Scientist: The starting design is a nanobody against a bilaterian Complex 1 LYR protein domain-containing protein.

Target: MSATRSNVLRLFKTMMRESQLFTSYNFRNYAIRRIRDAFKANKNLQDCDAIEAAYNEAFTTLAIIKRQVVIADMYKTDKLVLERVKQ

Nanobody: EVQLQASGGGLVQAGGSLRLSCAASGRTSSIAIMAWFRQAPGKEREFVTAITWSLGFPSYTDSVKGRFTISRDNAKNTVYLEMNSLKPEDTAVYYCATKGASNRGNIFRAEGYDYWGQGTQVTVSS

Predicted starting complex, target first:
């Protein structure tokens, strides 16, 4: 099934909702910021290959987020979703 | 149409550290995920870690959690694998991989990836 820009944007909204479930304030806010920035970058995509890549990334990222929300709640670890950046 | 160049392997003592790099070139606008796999002698190529390209969300196999960190530099089209607390069991050829824009294959299986770098040897002595 070919992805559409609308499908991509719907996945970003779902990622945002799932990320609210992170219990760590810092991880939650970082995840939300990354998703918001990616939404802005992807909302006007026109190229078919770029839309397919964005869909593939969003679909994969959503699955990762859902797993890591469960793992973080069980183990209370700092090994979650977020790319390590200098503080 | 994506070319991957892996580097940074070497010989280290157990407990040591290495940093691998994988630089992407060619049609990089279609990259959605970058992964590292490894293959020990006599074994199948196995998943180590992956990161989603623009969102930066990582996933790790259980045996490397807490020891390995994947990161990316999108400006350089490069991913890094920082490997700490290395064990002899980590000895393998490490491969980076990515998949085409429409490939929905399983990210934990080598068959889910279309483009592969040349391997870089990591050897951990006891």
């Amino acid at each position: 099934m070919s992805a559409t820009r609308s499908n991509v944007l719907r996945l970003f909204k779902t990622m945002m909702r799932e990320s609210q479930l992170f219990t760590s304030y810092n991880f939650r806010n970082y995840a939300i910021r990354r998703i918001r920035d990616a939404f802005k970058a992807n909302k006007n995509l026109q190229d078919c290959d770029a839309i397919e890549a964005a869909y593939n990334e969003a679909f994969t990222t959503l699955a990762i987020i859902k797993r890591q929300v469960v793992i973080a709640d069980m183990y209370k670890t700092d090994k979650l979703v977020l790319e390590r950046v200098k503080q | 149409e994506v070319q991957l160049q892996a580097s940074g392997g070497g010989l280290v003592q157990a407990g040591g550290s290495l940093r691998l790099s994988c630089a992407a070139s060619g049609r990089t606008s279609s990259i959605a995920i970058m992964a590292w796999f490894r293959q020990a002698p006599g074994k199948e190529r196995e998943f180590v870690t992956a990161i989603t390209w623009s969102l930066g969300f990582p996933s790790y196999t259980d045996s490397v959690k807490g020891r390995f960190t994947i990161s990316r530099d999108n400006a350089k089209n490069t991913v890094y694998l920082e490997m700490n607390s290395l064990k002899p069991e980590d000895t393998a050829v490490y491969y980076c991989a990515t998949k085409g824009a429409s490939n929905r294959g399983n990210i934990f299986r080598a068959e889910g990836y279309d483009y592969w770098g040349q391997g870089t040897q990591v050897t951990v002595s006891s």

With each chain numbered sequentially, how does the binder sit?

Colleague: It lies against the target's helices. In CDR2, L55 reaches target F12, M15, I35 and A38, with F57 nearby, while T52 and S54 hydrogen-bond to target T61 and E57, respectively. R27 in CDR1 forms a salt bridge with target D49, as does R104 in CDR3 with target E52. All structures and outcomes here are computed predictions, untested by experiment.

Scientist: What does the replacement S30T in CDR1 do?

Colleague: The mutant is predicted to bind better and becomes the parent. Serine only grazes target A53, whereas threonine rests against target D49. Its extra methyl group probably improves the fit while keeping the position polar.

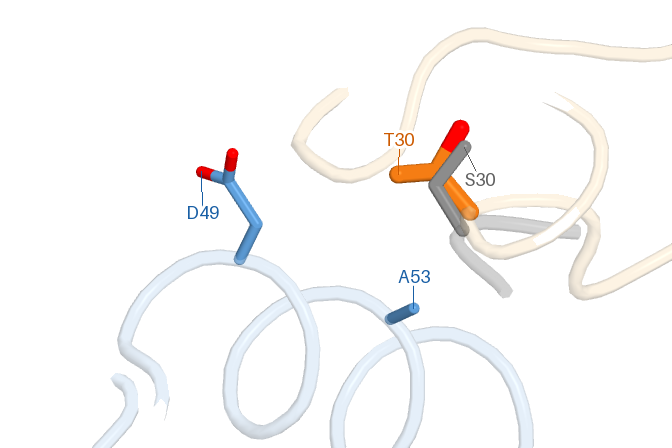
S30T near target D49 and A53, with the old side chain gray, the new one orange and target residues blue. Throughout, dashed lines are the polar contacts of just the one model drawn; the text follows the consensus of the predictions, so the two can differ.

Scientist: And I107Q, in CDR3?

Colleague: Predicted affinity increases, so Q107 is carried forward. Isoleucine lies against target T60, while glutamine just brushes T60 and I64. Elsewhere, binder R27 gains a salt bridge to target D47, and framework R72 no longer sits near the like-charged target R34. The benefit may come from these indirect adjustments.

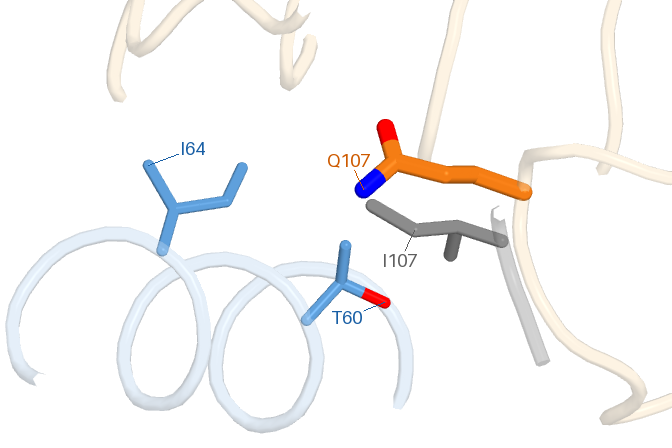
I107Q with target T60 and I64.

Scientist: What about R27K+A32I, both in CDR1?

Colleague: That pair is computed to be strongly unfavorable. Lysine keeps the positive charge but loses arginine's bridges to target D47 and D49, and the binder shifts. I32 meets target A53, N56 and E57, as alanine does. Either the lost bridges or the added bulk could be responsible.

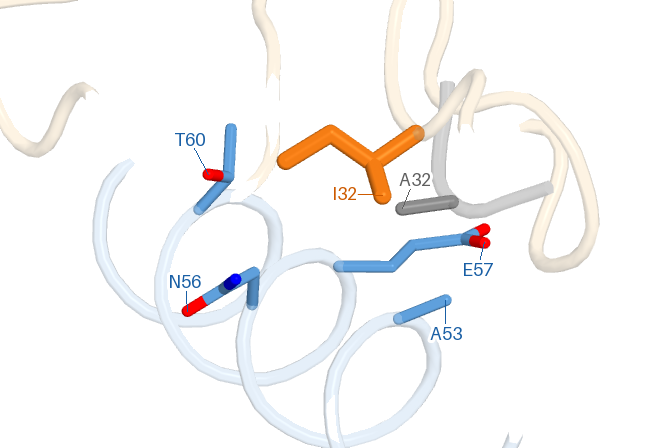
A32I with target A53, N56, E57 and T60.

Scientist: How does T52V+G56S fare in CDR2?

Colleague: It is far inferior by the score, and no reliable binding arrangement emerges. Valine resembles threonine in shape but lacks the hydroxyl for a hydrogen bond to target T61. That is a plausible cause, though the replacement of G56, which skims target E57, may also contribute.

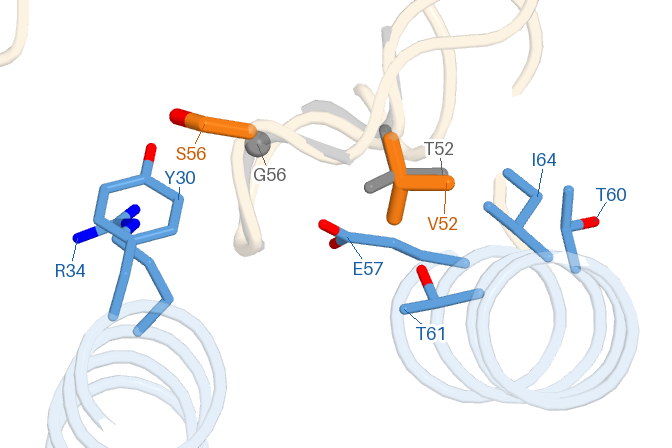
T52V+G56S laid onto the parent's pose, with target R34, E57, T60 and T61.

Scientist: Suppose CDR3 takes R104M.

Colleague: Predicted affinity decreases sharply, and the binder's placement becomes uncertain. In the parent, arginine pairs with target E52 and hydrogen-bonds to the backbone of target M1. Methionine is long too, but its uncharged side chain can reproduce neither interaction.

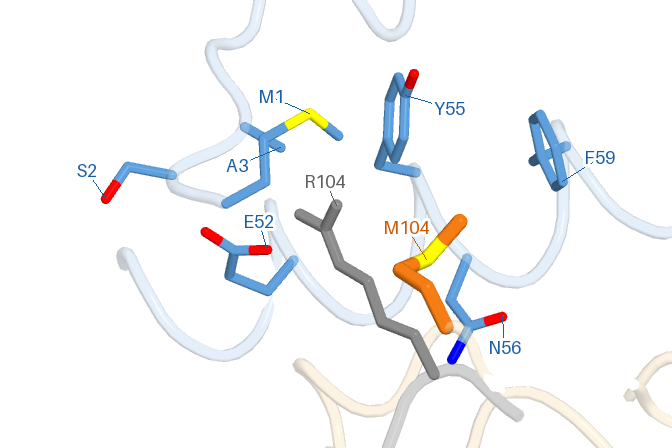
R104M with target M1, E52, Y55 and N56.

Scientist: Does a larger ring, F57W, change things?

Colleague: It underperforms badly in silico. Tryptophan retains target A31, T61 and I65, trading I64 for I35 and L82. Meanwhile, binder T52 loses its hydrogen bond to T61, and binder R27 its bridge to D47. The larger ring seems to fit at the expense of other contacts.

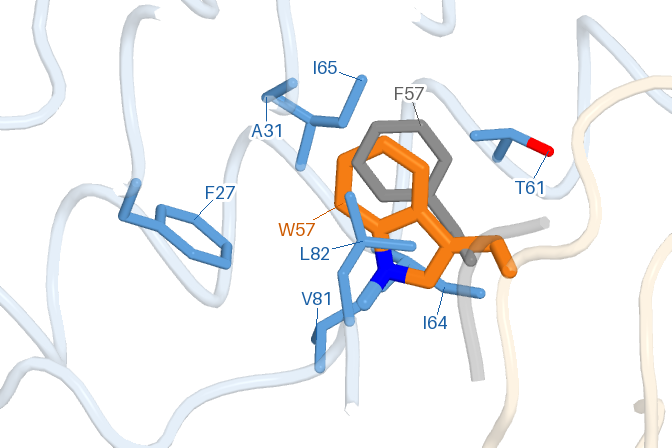
F57W with target A31, T61, I64, I65 and L82.

Scientist: What happens with S54K in CDR2?

Colleague: This mutant is predicted to bind worse. Backbone hydrogen bonds with target R34 and E57 persist, but serine's side-chain bond to E57 gives way to one from lysine to target N42. Binder R27 also loses D47. A short hydroxyl apparently suits this spot better than a long, charged chain.

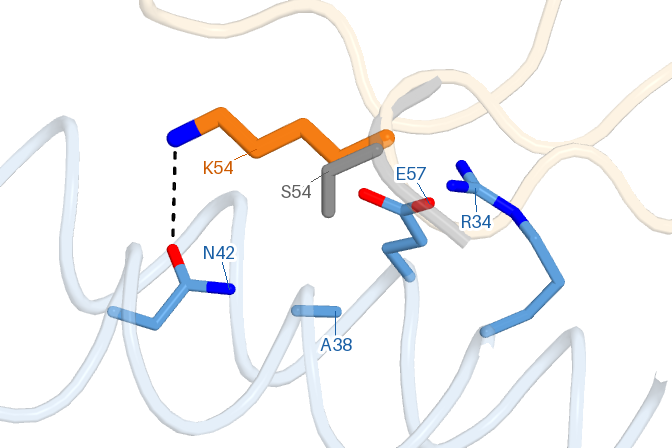
S54K with target R34, A38, N42 and E57.

Scientist: And A32V+R104G, spanning CDR1 and CDR3?

Colleague: The combination is computed to be unfavorable. Valine keeps alanine's neighbors, target A53, N56 and E57, while glycine gives up arginine's links to target E52 and M1. Those losses may matter, but the setback is milder than with R104M, so they cannot be the whole explanation for that mutant.

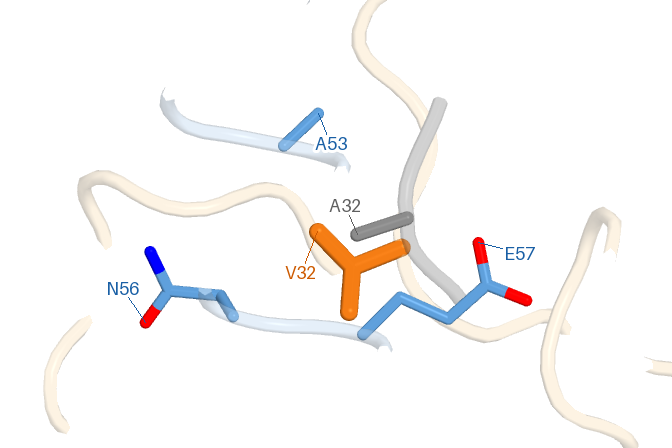
A32V with target A53, N56 and E57.

Scientist: What if two tyrosines come in, S54Y+R104Y?

Colleague: Predicted binding is much worse, with no dependable structure for the complex. A bulky ring replaces the small serine bonded to target E57, and another removes the charge that pairs with target E52. Either could be disruptive.

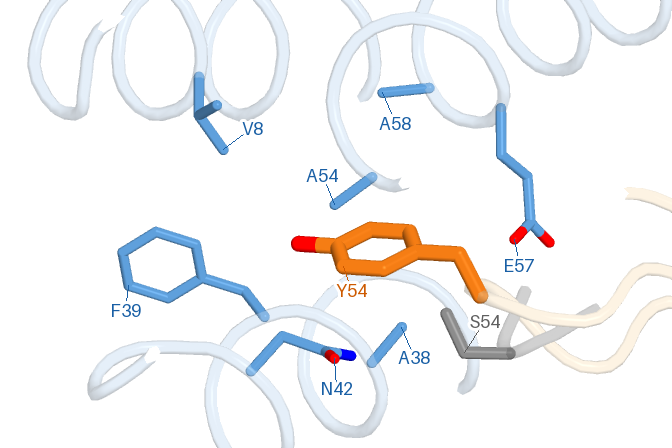
S54Y with target A38, F39, N42 and E57.

Scientist: How about G56K+K99T, in CDR2 and CDR3?

Colleague: It outperforms the parent in silico, and both replacements are kept. K99 has no stable target partner, and threonine there lightly contacts target N56. Position 56 goes from skimming target E57 to placing a positive charge near target R34, which should repel. Binder S54 does gain a hydrogen bond to target N42, and F57 now leans on R34, but binder A101 loses its backbone bond to N56. The contacts give no clear explanation, and neither replacement can be credited alone.

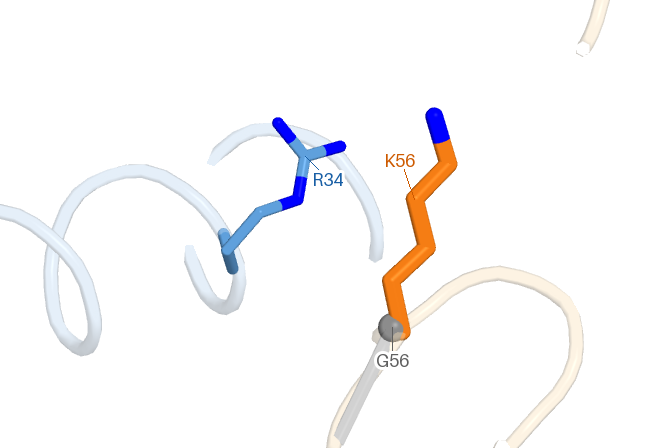
G56K beside target R34.

Scientist: What does W53R do in CDR2?

Colleague: It is computed to be highly unfavorable, leaving the binding mode unresolved. W53 engages target E57 through a backbone hydrogen bond, which arginine could also make, so contacts don't explain this. Perhaps the ring supports the loop's shape.

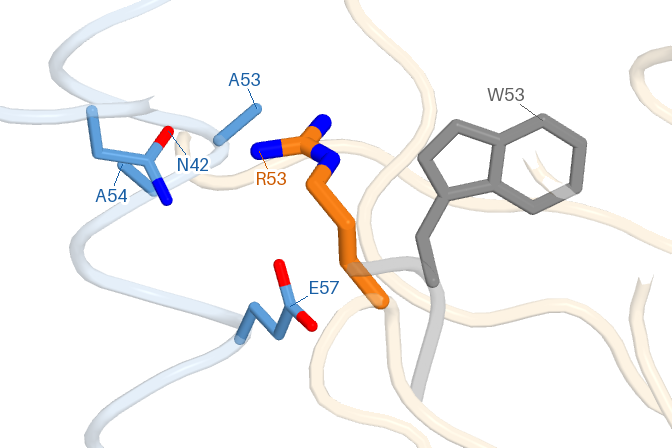
W53R laid onto the parent's pose, with target N42, A53, A54 and E57.

Scientist: And a proline in CDR1, I33P?

Colleague: Predicted affinity falls steeply, and the binder finds no convincing position. Isoleucine sits against target T60. Proline restricts the backbone and lacks an amide hydrogen, so it may distort the loop as well as disturb that contact.

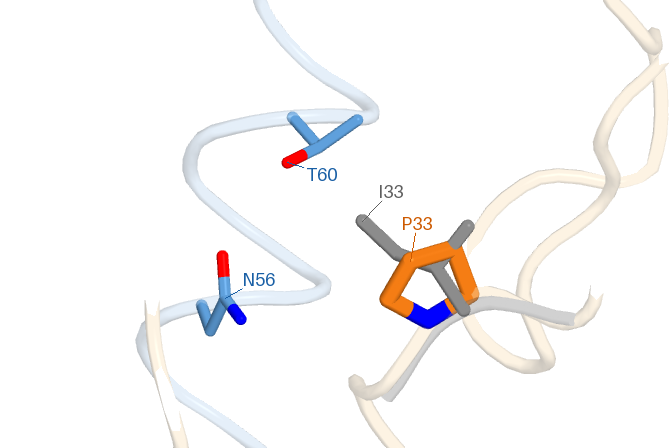
I33P laid onto the parent's pose, with target N56 and T60.

Scientist: What comes of L55S in CDR2?

Colleague: It is about level by the score, so the parent keeps leucine. Serine gives up the nonpolar contacts with target F12, M15, I35 and A38, but retains the backbone bond to target E57 and adds side-chain hydrogen bonds to E57 and T61. These polar links plausibly offset the lost packing.

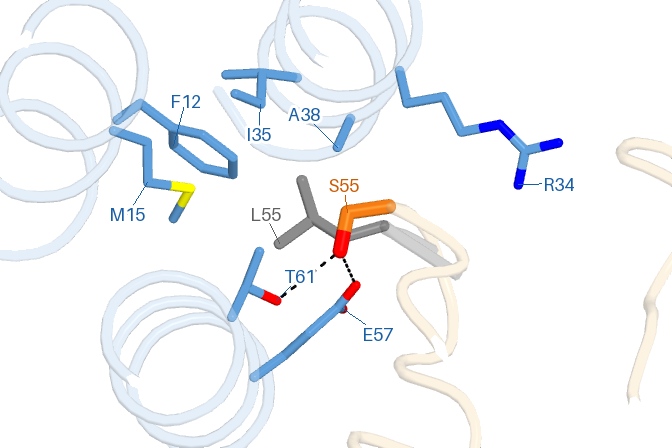
L55S with target F12, M15, I35, A38, E57 and T61.

Scientist: Then L55K, at the same position?

Colleague: That mutant is predicted to bind far worse, and its docking is uncertain. Lysine would bring a long, charged chain into leucine's largely nonpolar pocket, near target R34. The site seems to accept a small neutral hydroxyl much more readily than a buried positive charge.

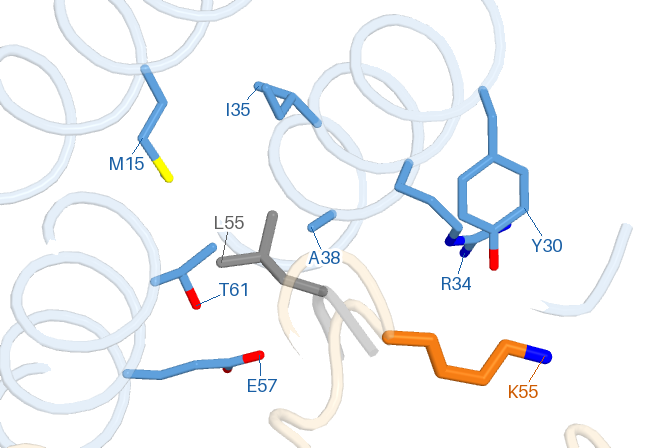
L55K laid onto the parent's pose, with target M15, R34, I35, A38 and E57.

Scientist: How does A32E do in CDR1?

Colleague: It underperforms heavily in silico, with no trustworthy placement. Alanine nestles against target A53, N56 and E57. Glutamate would add bulk and put a negative charge beside E57, so crowding and repulsion are both plausible.

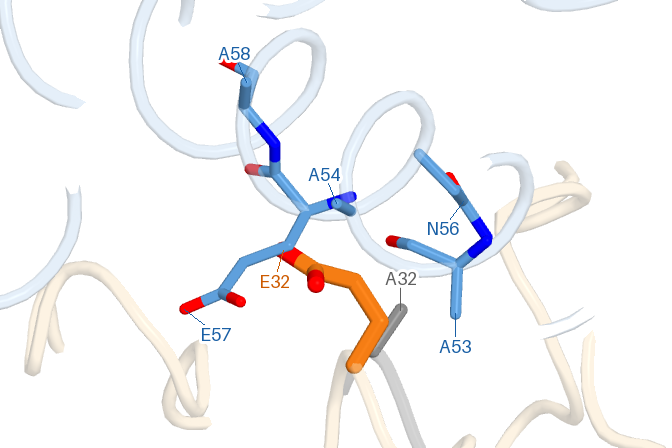
A32E laid onto the parent's pose, with target A53, N56 and E57.

Scientist: What about T52L+R104T?

Colleague: By the score it is greatly inferior, and the complex has no settled geometry. Leucine cannot make T52's hydrogen bond to target T61, while threonine at 104 cannot replace arginine's bridge to target E52 and is short for reaching target Y55. Their separate effects are unknown.

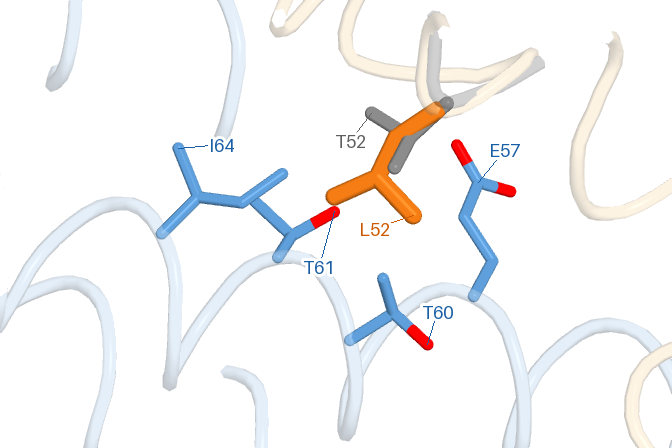
T52L laid onto the parent's pose, with target E57, T60, T61 and I64.

Scientist: And S59I, in CDR2?

Colleague: Predicted affinity is essentially unchanged, and the parent stays. Isoleucine makes fuller contact with target I64 than serine does, but binder A101 loses target D49, and N103 its backbone bond to target N56. The gains and losses may cancel.

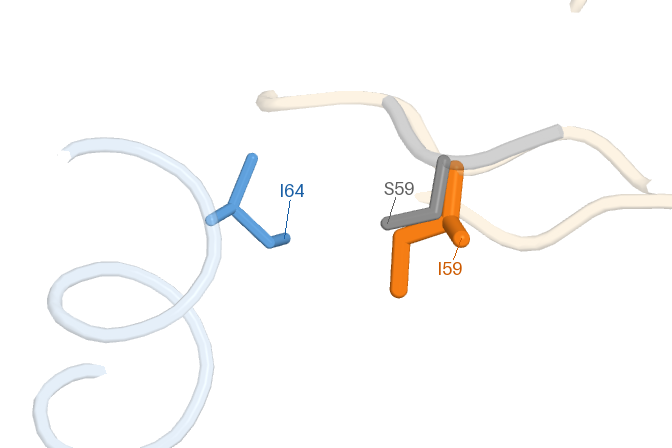
S59I beside target I64.

Scientist: What does L55G+R104H give?

Colleague: A large decrease in predicted affinity, without a well-defined binding position. Glycine offers neither leucine's packing nor serine's hydroxyl. Histidine is shorter than arginine and mostly neutral, making it a poor partner for target E52. The blame cannot be assigned to one of them.

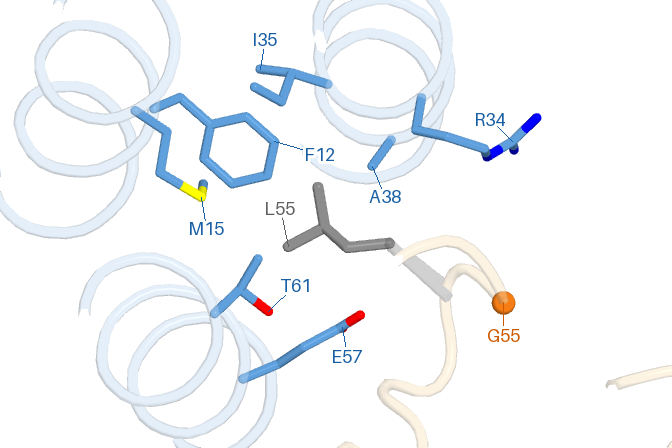
L55G laid onto the parent's pose, with target F12, M15, I35, A38, E57 and T61.

Scientist: Which design is best overall?

Colleague: The one carrying S30T+G56K+K99T+I107Q. It is predicted to bind far better than the start, with moderate confidence in the interface.

Final sequence: EVQLQASGGGLVQAGGSLRLSCAASGRTSTIAIMAWFRQAPGKEREFVTAITWSLKFPSYTDSVKGRFTISRDNAKNTVYLEMNSLKPEDTAVYYCATTGASNRGNQFRAEGYDYWGQGTQVTVSS

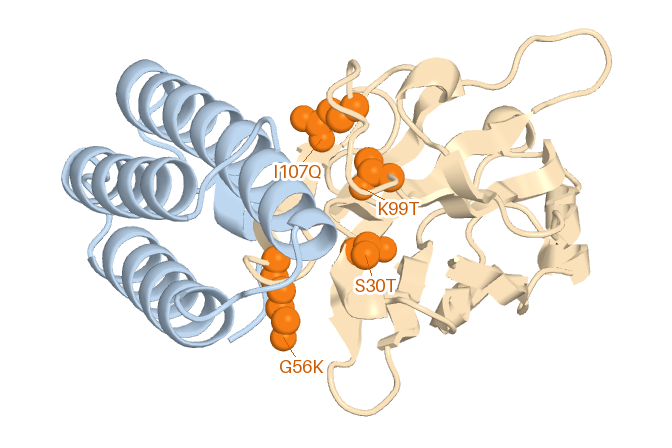
The final complex, with the target pale blue, the binder pale orange and side chains that differ from the start as orange spheres.

Scientist: So what does this target want from a binder?

Colleague: The predictions favor a closely fitted CDR2 flanked by arginines. Binder R27 pairs with target D47 and D49, and R104 with target E52. Every mutant lacking either arginine fares worse, though only R104 is replaced on its own.

Around target E57 and T61, they favor small hydroxyl side chains at binder 52 and 54, although the evidence for T52 comes from paired replacements. Position 55 takes leucine for packing or serine for hydrogen bonding. Phenylalanine at 57 suits the surface around target A31, I64 and I65, and W53 is worth keeping. In CDR1, they favor threonine at 30, alanine at 32 and isoleucine at 33. Glutamine is preferred to isoleucine at 107, and K56 with T99 is supported only as a pair.

The predictions argue against lysine at binder 54 or 55, arginine at 53, glutamate at 32, proline at 33, tryptophan at 57 and methionine at 104.